The target is a cyanobacterial (Cyanophyceae) protein of the 4-hydroxybenzoyl-CoA thioesterase family.

Target sequence: MQASREQKRPLEIELSFPVQTYDIDFAGIVSNIVYIRWLEDLRLALAAPYFPVQKMLENGVAPLLVKTAIEYKQPINIFDKPTGKIWMSKMKSLKWMIDAEIIVAGKVAAIAQQSGCFIALSTRRPVPIPAELSQAYLAQQ

Starting binder sequence: LEHLENWNPTEEEQKAYFERFSPAHGDEFIRLLFAEMRAAGGDASEEAFDRAFSKAFNTTLIEALRERQ

Here is the predicted structure of the unmutated complex.
């Protein structure tokens, strides 16, 4: 089937993000900084089934986020019930790239891409992406 | 050195990497990577990231492998 081959979202997860009063800026909409916190929550949730933070610390490695690009398509207010989706859009031996969507009432309110790698905490040298994560990615391509 | 997706060190290269790539090289790798990303402007594409990563990694890797301990 042609359609099924074109819509792959490896490692996709979804989180709900209840809007709090402290997420709202003076203009009455969710502050742009809040989206960055949501993206971090999504990245950690994406990795957690395969390589959770505890395992990262035990192995002495951490993801290094290098770039974030985000487009705000619709404002989000305190009554909205946004969800976020994230998936691994590309993975190589040393590098990763994720795509994400923030969704309100079935419409995309924001889109994002983030890029990075993993580094050794002791030396800050780039290291291969953990096998648990890369194997899961390859299985879902 | 090849593209990032093709980084496939020999056992000898891998051993040299772990022995010679110091925290100072790690700091330089990170510094160069962010500098190359800044030079790419707002381009969030895979190609821009690949170019920046390859430049930063190859530069520091060559320095680390050529330096004495």
């Amino acid at each position: 089937m042609q359609a099924s081959r074109e819509q792959k979202r490896p490692l996709e997860i979804e989180l709900s993000f209840p809007v709090q009063t402290y997420d709202i800026d003076f203009a009455g909409i969710v502050s742009n900084i809040v989206y960055i916190r949501w993206l971090e929550d999504l990245r950690l949730a994406l990795a957690a089934p395969y390589f959770p933070v505890q395992k990262m610390l035990e192995n002495g490695v951490a993801p290094l986020l290098v770039k974030t690009a985000i487009e705000y398509k619709q404002p989000i207010n305190i009554f909205d019930k946004p969800t976020g989706k994230i998936w691994m859009s590309k993975m190589k031996s040393l590098k990763w790239m994720i795509d994400a969507e923030i969704i309100v009432a079935g419409k995309v309110a924001a889109i994002a891409q983030q890029s990075g790698c993993f580094i050794a905490l002791s030396t800050r040298r780039p290291v291969p992406i953990p096998a648990e994560l890369s194997q899961a990615y390859l299985a879902q391509q | 050195l090849e593209h990032l997706e093709n980084w496939n060190p020999t056992e000898e290269e891998q051993k040299a990497y772990f022995e010679r790539f110091s925290p100072a090289h790690g700091d330089e790798f990170i510094r160069l990577l962010f500098a190359e990303m800044r030079a790419a402007g707002g381009d969030a594409s895979e190609e821009a990231f690949d170019r920046a990563f390859s430049k930063a990694f190859n530069t520091t890797l060559i320095e680390a492998l050529r330096e004495r301990q």

All structures and binding outcomes here are computed predictions, and none has been measured.

## Step 1: I30Y/F34W

Q: In the binder's third helix, I30 rests against target R124 and F34 against target V66. What does I30Y/F34W do?

A: It gives a poorer predicted binder, so the starting design remains the running best. The complex cannot be modelled with confidence, leaving the new contacts unknown. The larger rings may crowd the interface, but neither replacement can be blamed individually.

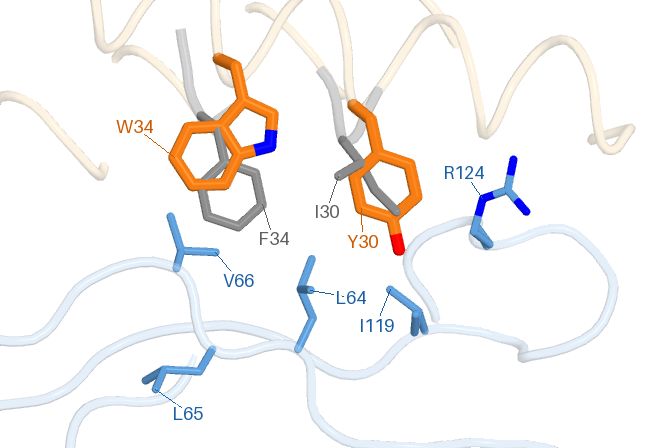
I30Y/F34W near target L64, V66 and R124, with old side chains in gray, new ones in orange and target residues in blue. Only one of the repeated predictions is pictured each time, with dashes for its possible hydrogen bonds; only those that persist from model to model count as bonds in the text.

## Step 2: F53I

Q: F53, in the binder's fourth helix, lies against target L94, K95 and C117. How does F53I fare?

A: The predicted effect is negative, and F53 stays. Again, no reliable binding arrangement emerges. Isoleucine is hydrophobic too, but is shorter and branches near the backbone, so it probably cannot cover the surface that the flat ring does.

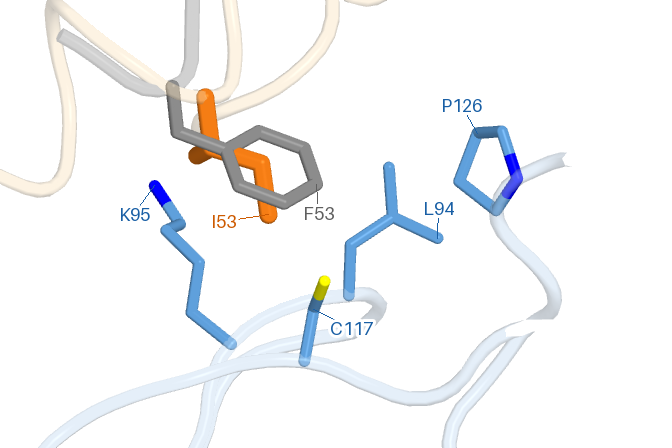
F53I with target L94, K95, C117 and P126.

## Step 3: S54T

Q: Next along that helix, S54 has no consistent contact with the target. What follows from S54T?

A: The design is a far better predicted binder and becomes the running best. T54 makes no consistent contact either, but the binder shifts position. Its E11 now meets target K92 and S93, hydrogen bonding to the S93 backbone. Binder W7 leaves target L94, F18 leaves target R125, and Y17 loses its hydrogen bond to the target's P126 backbone. The added methyl group may alter how the binder settles, though the contacts do not show how.

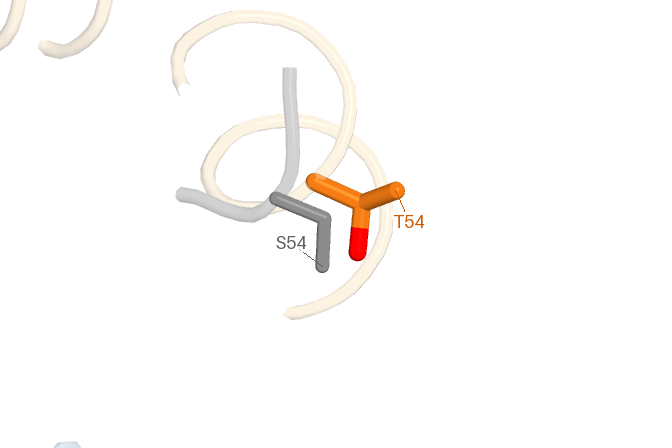
S54T, with no target residue near enough to draw.

## Step 4: G26A

Q: G26, in the binder's third helix, only grazes target R124 and R125. What happens with G26A?

A: The predicted effect is positive, and A26 joins T54 in the running best. Its methyl group packs against both arginines, although binder E11 loses a salt bridge to target K95 and binder P23 loses its packing with target T123. Alanine probably fills a small gap, and it also favors a helix more than glycine does.

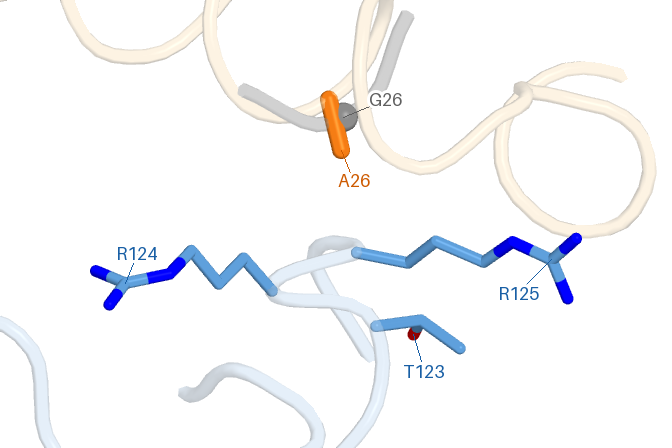
G26A beside target T123, R124 and R125.

## Step 5: K15I/M37A

Q: Binder K15, in the second helix, touches target P128. Binder M37, in the third, packs against target V66 and K67 and forms a backbone hydrogen bond to K67. What comes of K15I/M37A?

A: The result is a better predicted binder, and both replacements enter the running best. I15 contacts target L94 as well as P128, and binder Q14 also reaches L94. A37 keeps the hydrogen bond but gives up methionine's packing, while binder F49 loses contact with target M97. Isoleucine plausibly suits the nonpolar L94 and P128 better than lysine, but the credit cannot be divided between the replacements.

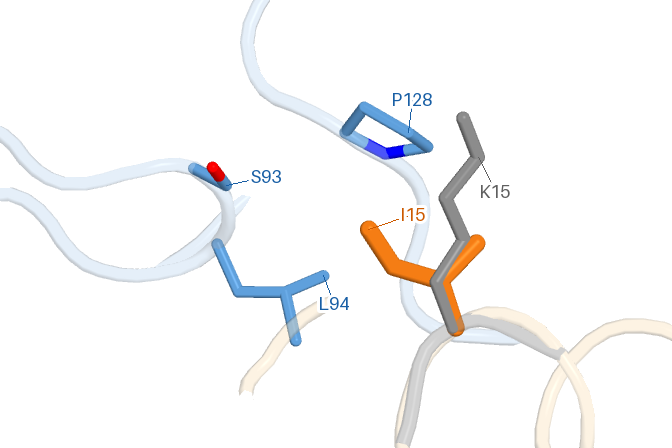
K15I with target S93, L94 and P128.

## Step 6: F49D

Q: The ring of F49, in the binder's fourth helix, sits against target V66, K95, S115 and G116. What is the effect of F49D?

A: This is a poorer predicted binder, so F49 is retained. D49 hydrogen bonds to target S115 but loses the ring's packing. Elsewhere, binder D43 gains a backbone hydrogen bond to target K67, and binder E46 leaves target M97. The polar gains apparently cannot repay the lost hydrophobic cover, and partly burying a charge may add to the cost.

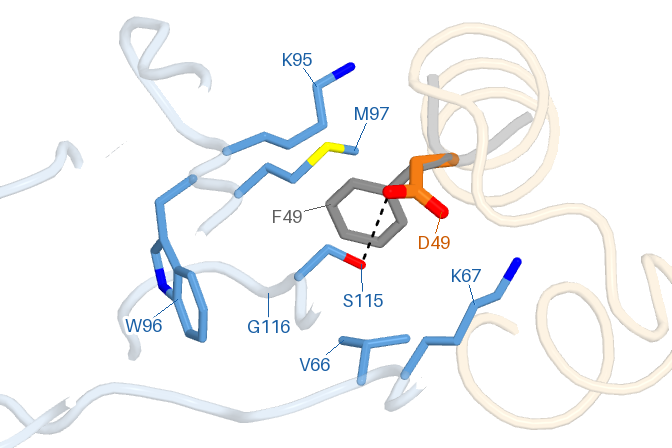
F49D with target V66, K95, S115 and G116 among the surrounding residues.

## Step 7: A64V

Q: A64, late in the binder's fourth helix, makes no lasting target contact. Does A64V matter?

A: The predicted effect is neutral, and the running best stands. V64 also stays off the target, so its extra hydrophobic bulk presumably has nothing there to cover.

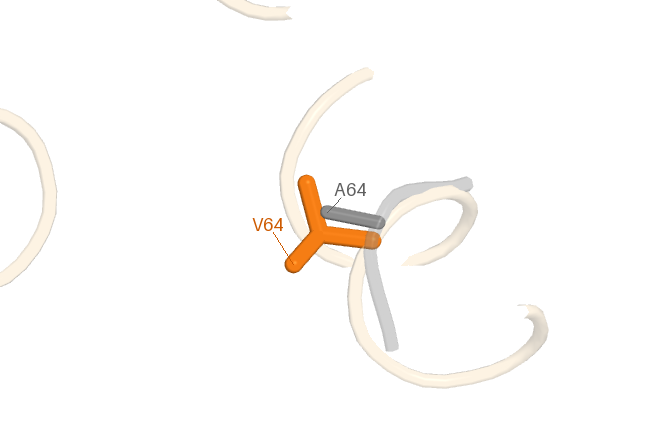
A64V, with no target residue in drawing range.

## Step 8: E5R/R20L

Q: In the running best, E5 in the binder's first helix has no regular target contact, while R20 in the second brushes target R125. How does E5R/R20L compare?

A: Predicted binding is about the same, and neither replacement is kept. Neither R5 nor L20 holds a target contact, which suggests that both positions lie outside the working interface.

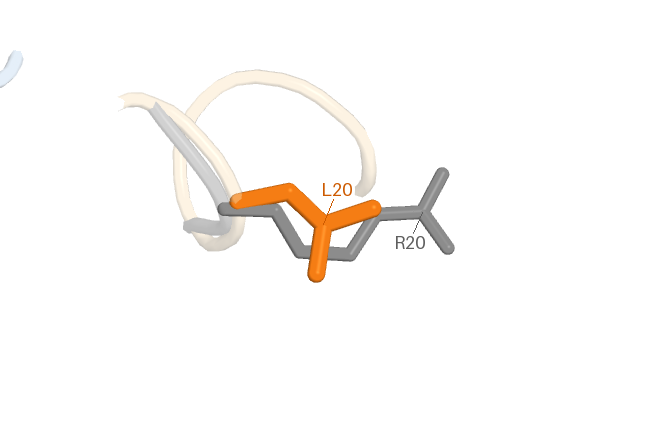
R20L, with no target residue close enough to show.

## Step 9: T60V

Q: Binder T60, in the fourth helix, has no steady partner on the target. What does T60V bring?

A: It is neither a better nor a poorer predicted binder, so T60 stays. Valine swaps a hydroxyl for a methyl group and likewise finds no partner. Binder E11 gains packing and a hydrogen bond to the backbone of target K95, without evident benefit.

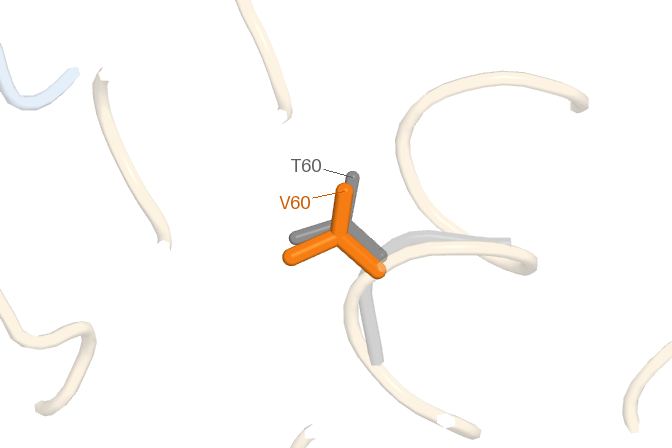
T60V, with no target residue nearby to draw.

## Step 10: R20L

Q: Binder R20 makes only glancing contact with target R125. What does R20L do alone?

A: The predicted effect is negligible, and the running best is unchanged. L20 has no steady target contact. Binder E11 gains packing, a salt bridge and a hydrogen bond with target K95, while binder I30 loses its packing against target R124. The arginine's marginal contact appears dispensable.

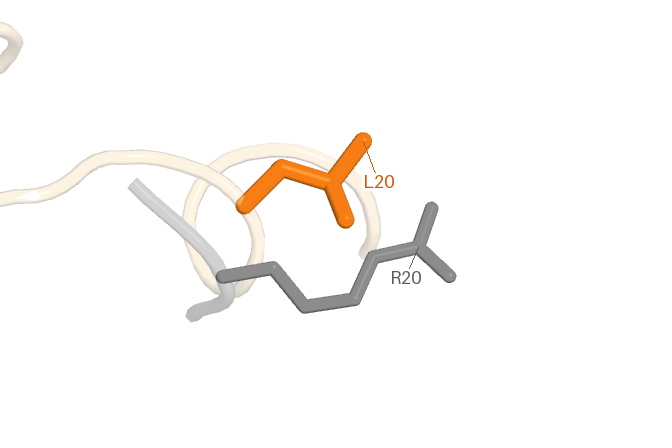
R20L, with no target residue within drawing distance.

## Step 11: Q14M

Q: Q14, in the binder's second helix, leans on target L94. How does Q14M turn out?

A: Predicted binding holds level, and Q14 remains. M14 also packs against L94. Binder E11 trades packing on target S93 for packing and a salt bridge with target K95, and binder E12 hydrogen bonds to S93. Either uncharged side chain seems able to cover this part of L94.

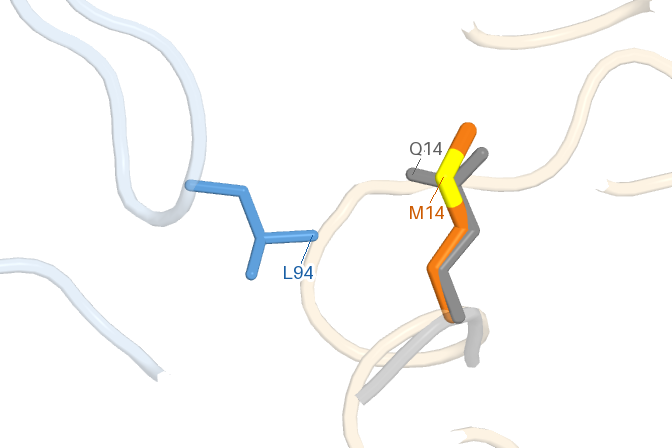
Q14M against target L94.

## Step 12: E5R

Q: Binder E5 has no dependable target contact in the running best. What happens when E5R alone reverses its charge?

A: The predicted effect is neutral, so the replacement is dropped. R5 makes no dependable contact either, and is probably too far from the target for its charge to matter.

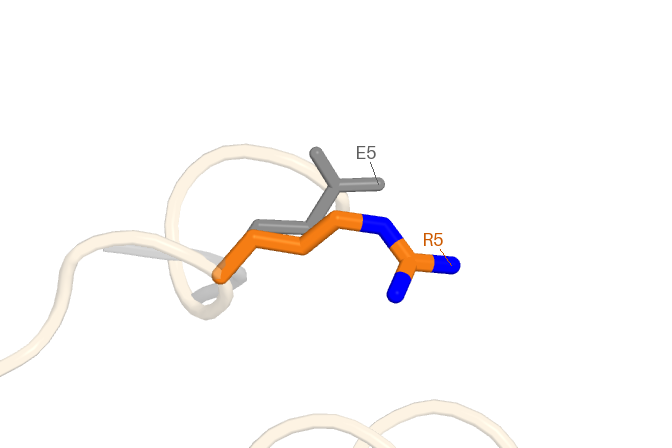
E5R, with no target residue near enough to appear.

## Step 13: R20E

Q: Binder R20 just reaches target R125, which is also positively charged. What does R20E change?

A: The design is about as good a predicted binder as the running best, which keeps R20. E20 only skims R125 and forms no salt bridge, while binder E11 gains packing against target K95. With arginine, leucine and glutamate faring alike, this position seems too peripheral for its chemistry to count.

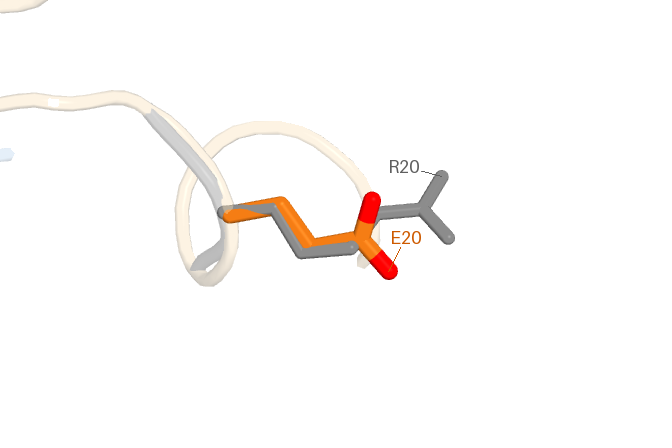
R20E, with no target residue close enough to draw.

## Step 14: D50Q

Q: D50, in the binder's fourth helix, forms salt bridges with target K92 and K95. What is the outcome of D50Q?

A: There is little predicted effect, and D50 stays. Q50 loses the bridges and only grazes the lysines, while binder E11 gains a salt bridge to K95. That may compensate, or the original bridges may be worth little because water competes for exposed charges.

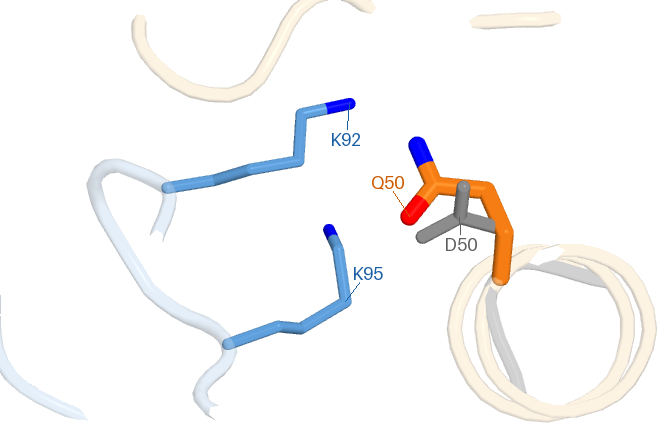
D50Q beside target K92 and K95.

## Step 15: Q14M/R20L

Q: Binder Q14 rests on target L94, and binder R20 brushes target R125. How does the combination Q14M/R20L fare?

A: The predicted effect is neutral, and neither replacement is carried forward. M14 keeps the L94 contact, L20 stays off the target, and binder E11 and E12 rearrange as they do with Q14M alone. These individually neutral replacements show no sign of reinforcing each other.

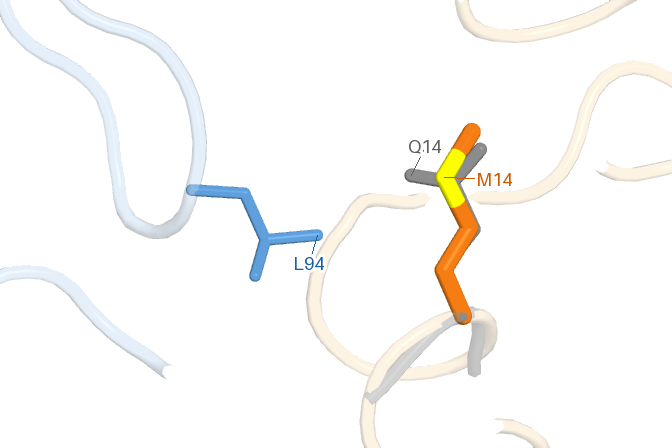
Q14M next to target L94.

## Step 16: E11R/Q14K

Q: In the binder's second helix, E11 packs against target K92, S93 and L94 and hydrogen bonds to the backbone of the latter two. Binder Q14 also touches L94. What results from E11R/Q14K?

A: This is a far poorer predicted binder, and the running best stands. R11 retains only packing against S93. K14 still touches L94 but brings a positive charge close to target K95. Glutamate can accept hydrogen bonds from backbone NH groups, whereas arginine's side chain cannot. Lost hydrogen bonds and repulsion from this lysine-rich loop are both likely causes, though their shares cannot be separated.

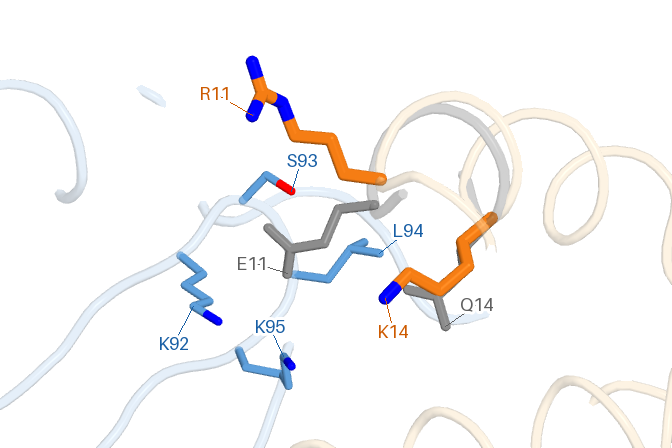
E11R/Q14K with target K92, S93, L94 and K95.

## Step 17: P23A

Q: P23, early in the binder's third helix, lightly touches target T123 and R124. What does P23A do?

A: Predicted binding hardly changes, and P23 is kept. A23 grazes only T123, and binder D27 loses its packing against R124. The proline ring seems to add little at this edge of the interface.

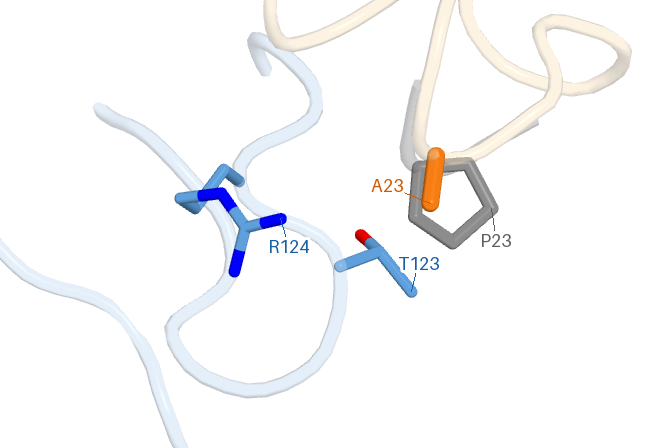
P23A near target T123 and R124.

## What the predictions favor

The best design overall comes from step 5 and carries K15I/G26A/M37A/S54T. It is a far better predicted binder than the starting design, with a confidently modelled interface.

Final binder sequence: LEHLENWNPTEEEQIAYFERFSPAHADEFIRLLFAEARAAGGDASEEAFDRAFTKAFNTTLIEALRERQ

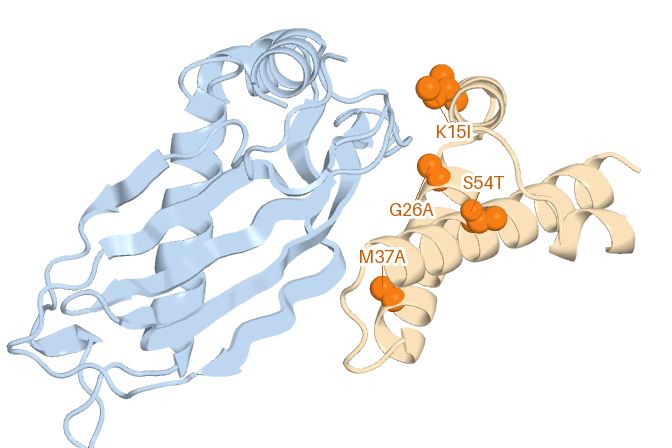
The final complex, with the target in pale blue, the binder in pale orange and side chains that differ from the start as orange spheres.

The predictions favor a hydrophobic center built on binder F49, covering target V66, K95, S115 and G116, and binder F53, covering target L94, K95 and C117. Both appear to need their aromatic rings, since aspartate at 49 and isoleucine at 53 are unfavorable. Binder I30 and F34 cover target L64, V66 and R124, and enlarging them together is best avoided.

At the target's K92 to K95 loop, the models favor a hydrogen bond acceptor such as glutamate at binder position 11 and an uncharged residue at 14. Making both positive is strongly disfavored. Nonpolar I15 bridges target L94 and P128, though it is tested only alongside A37, whose backbone bonds to target K67. Small, helix-favoring A26 fits against target R125.

Threonine is strongly favored over serine at binder position 54, despite making no steady target contact. The replacements tried at binder positions 5, 20, 23, 50, 60 and 64 make little predicted difference, even when they remove salt bridges. Above all, the predictions favor preserving the aromatic packing and keeping added positive charge away from the target's lysine-rich loop.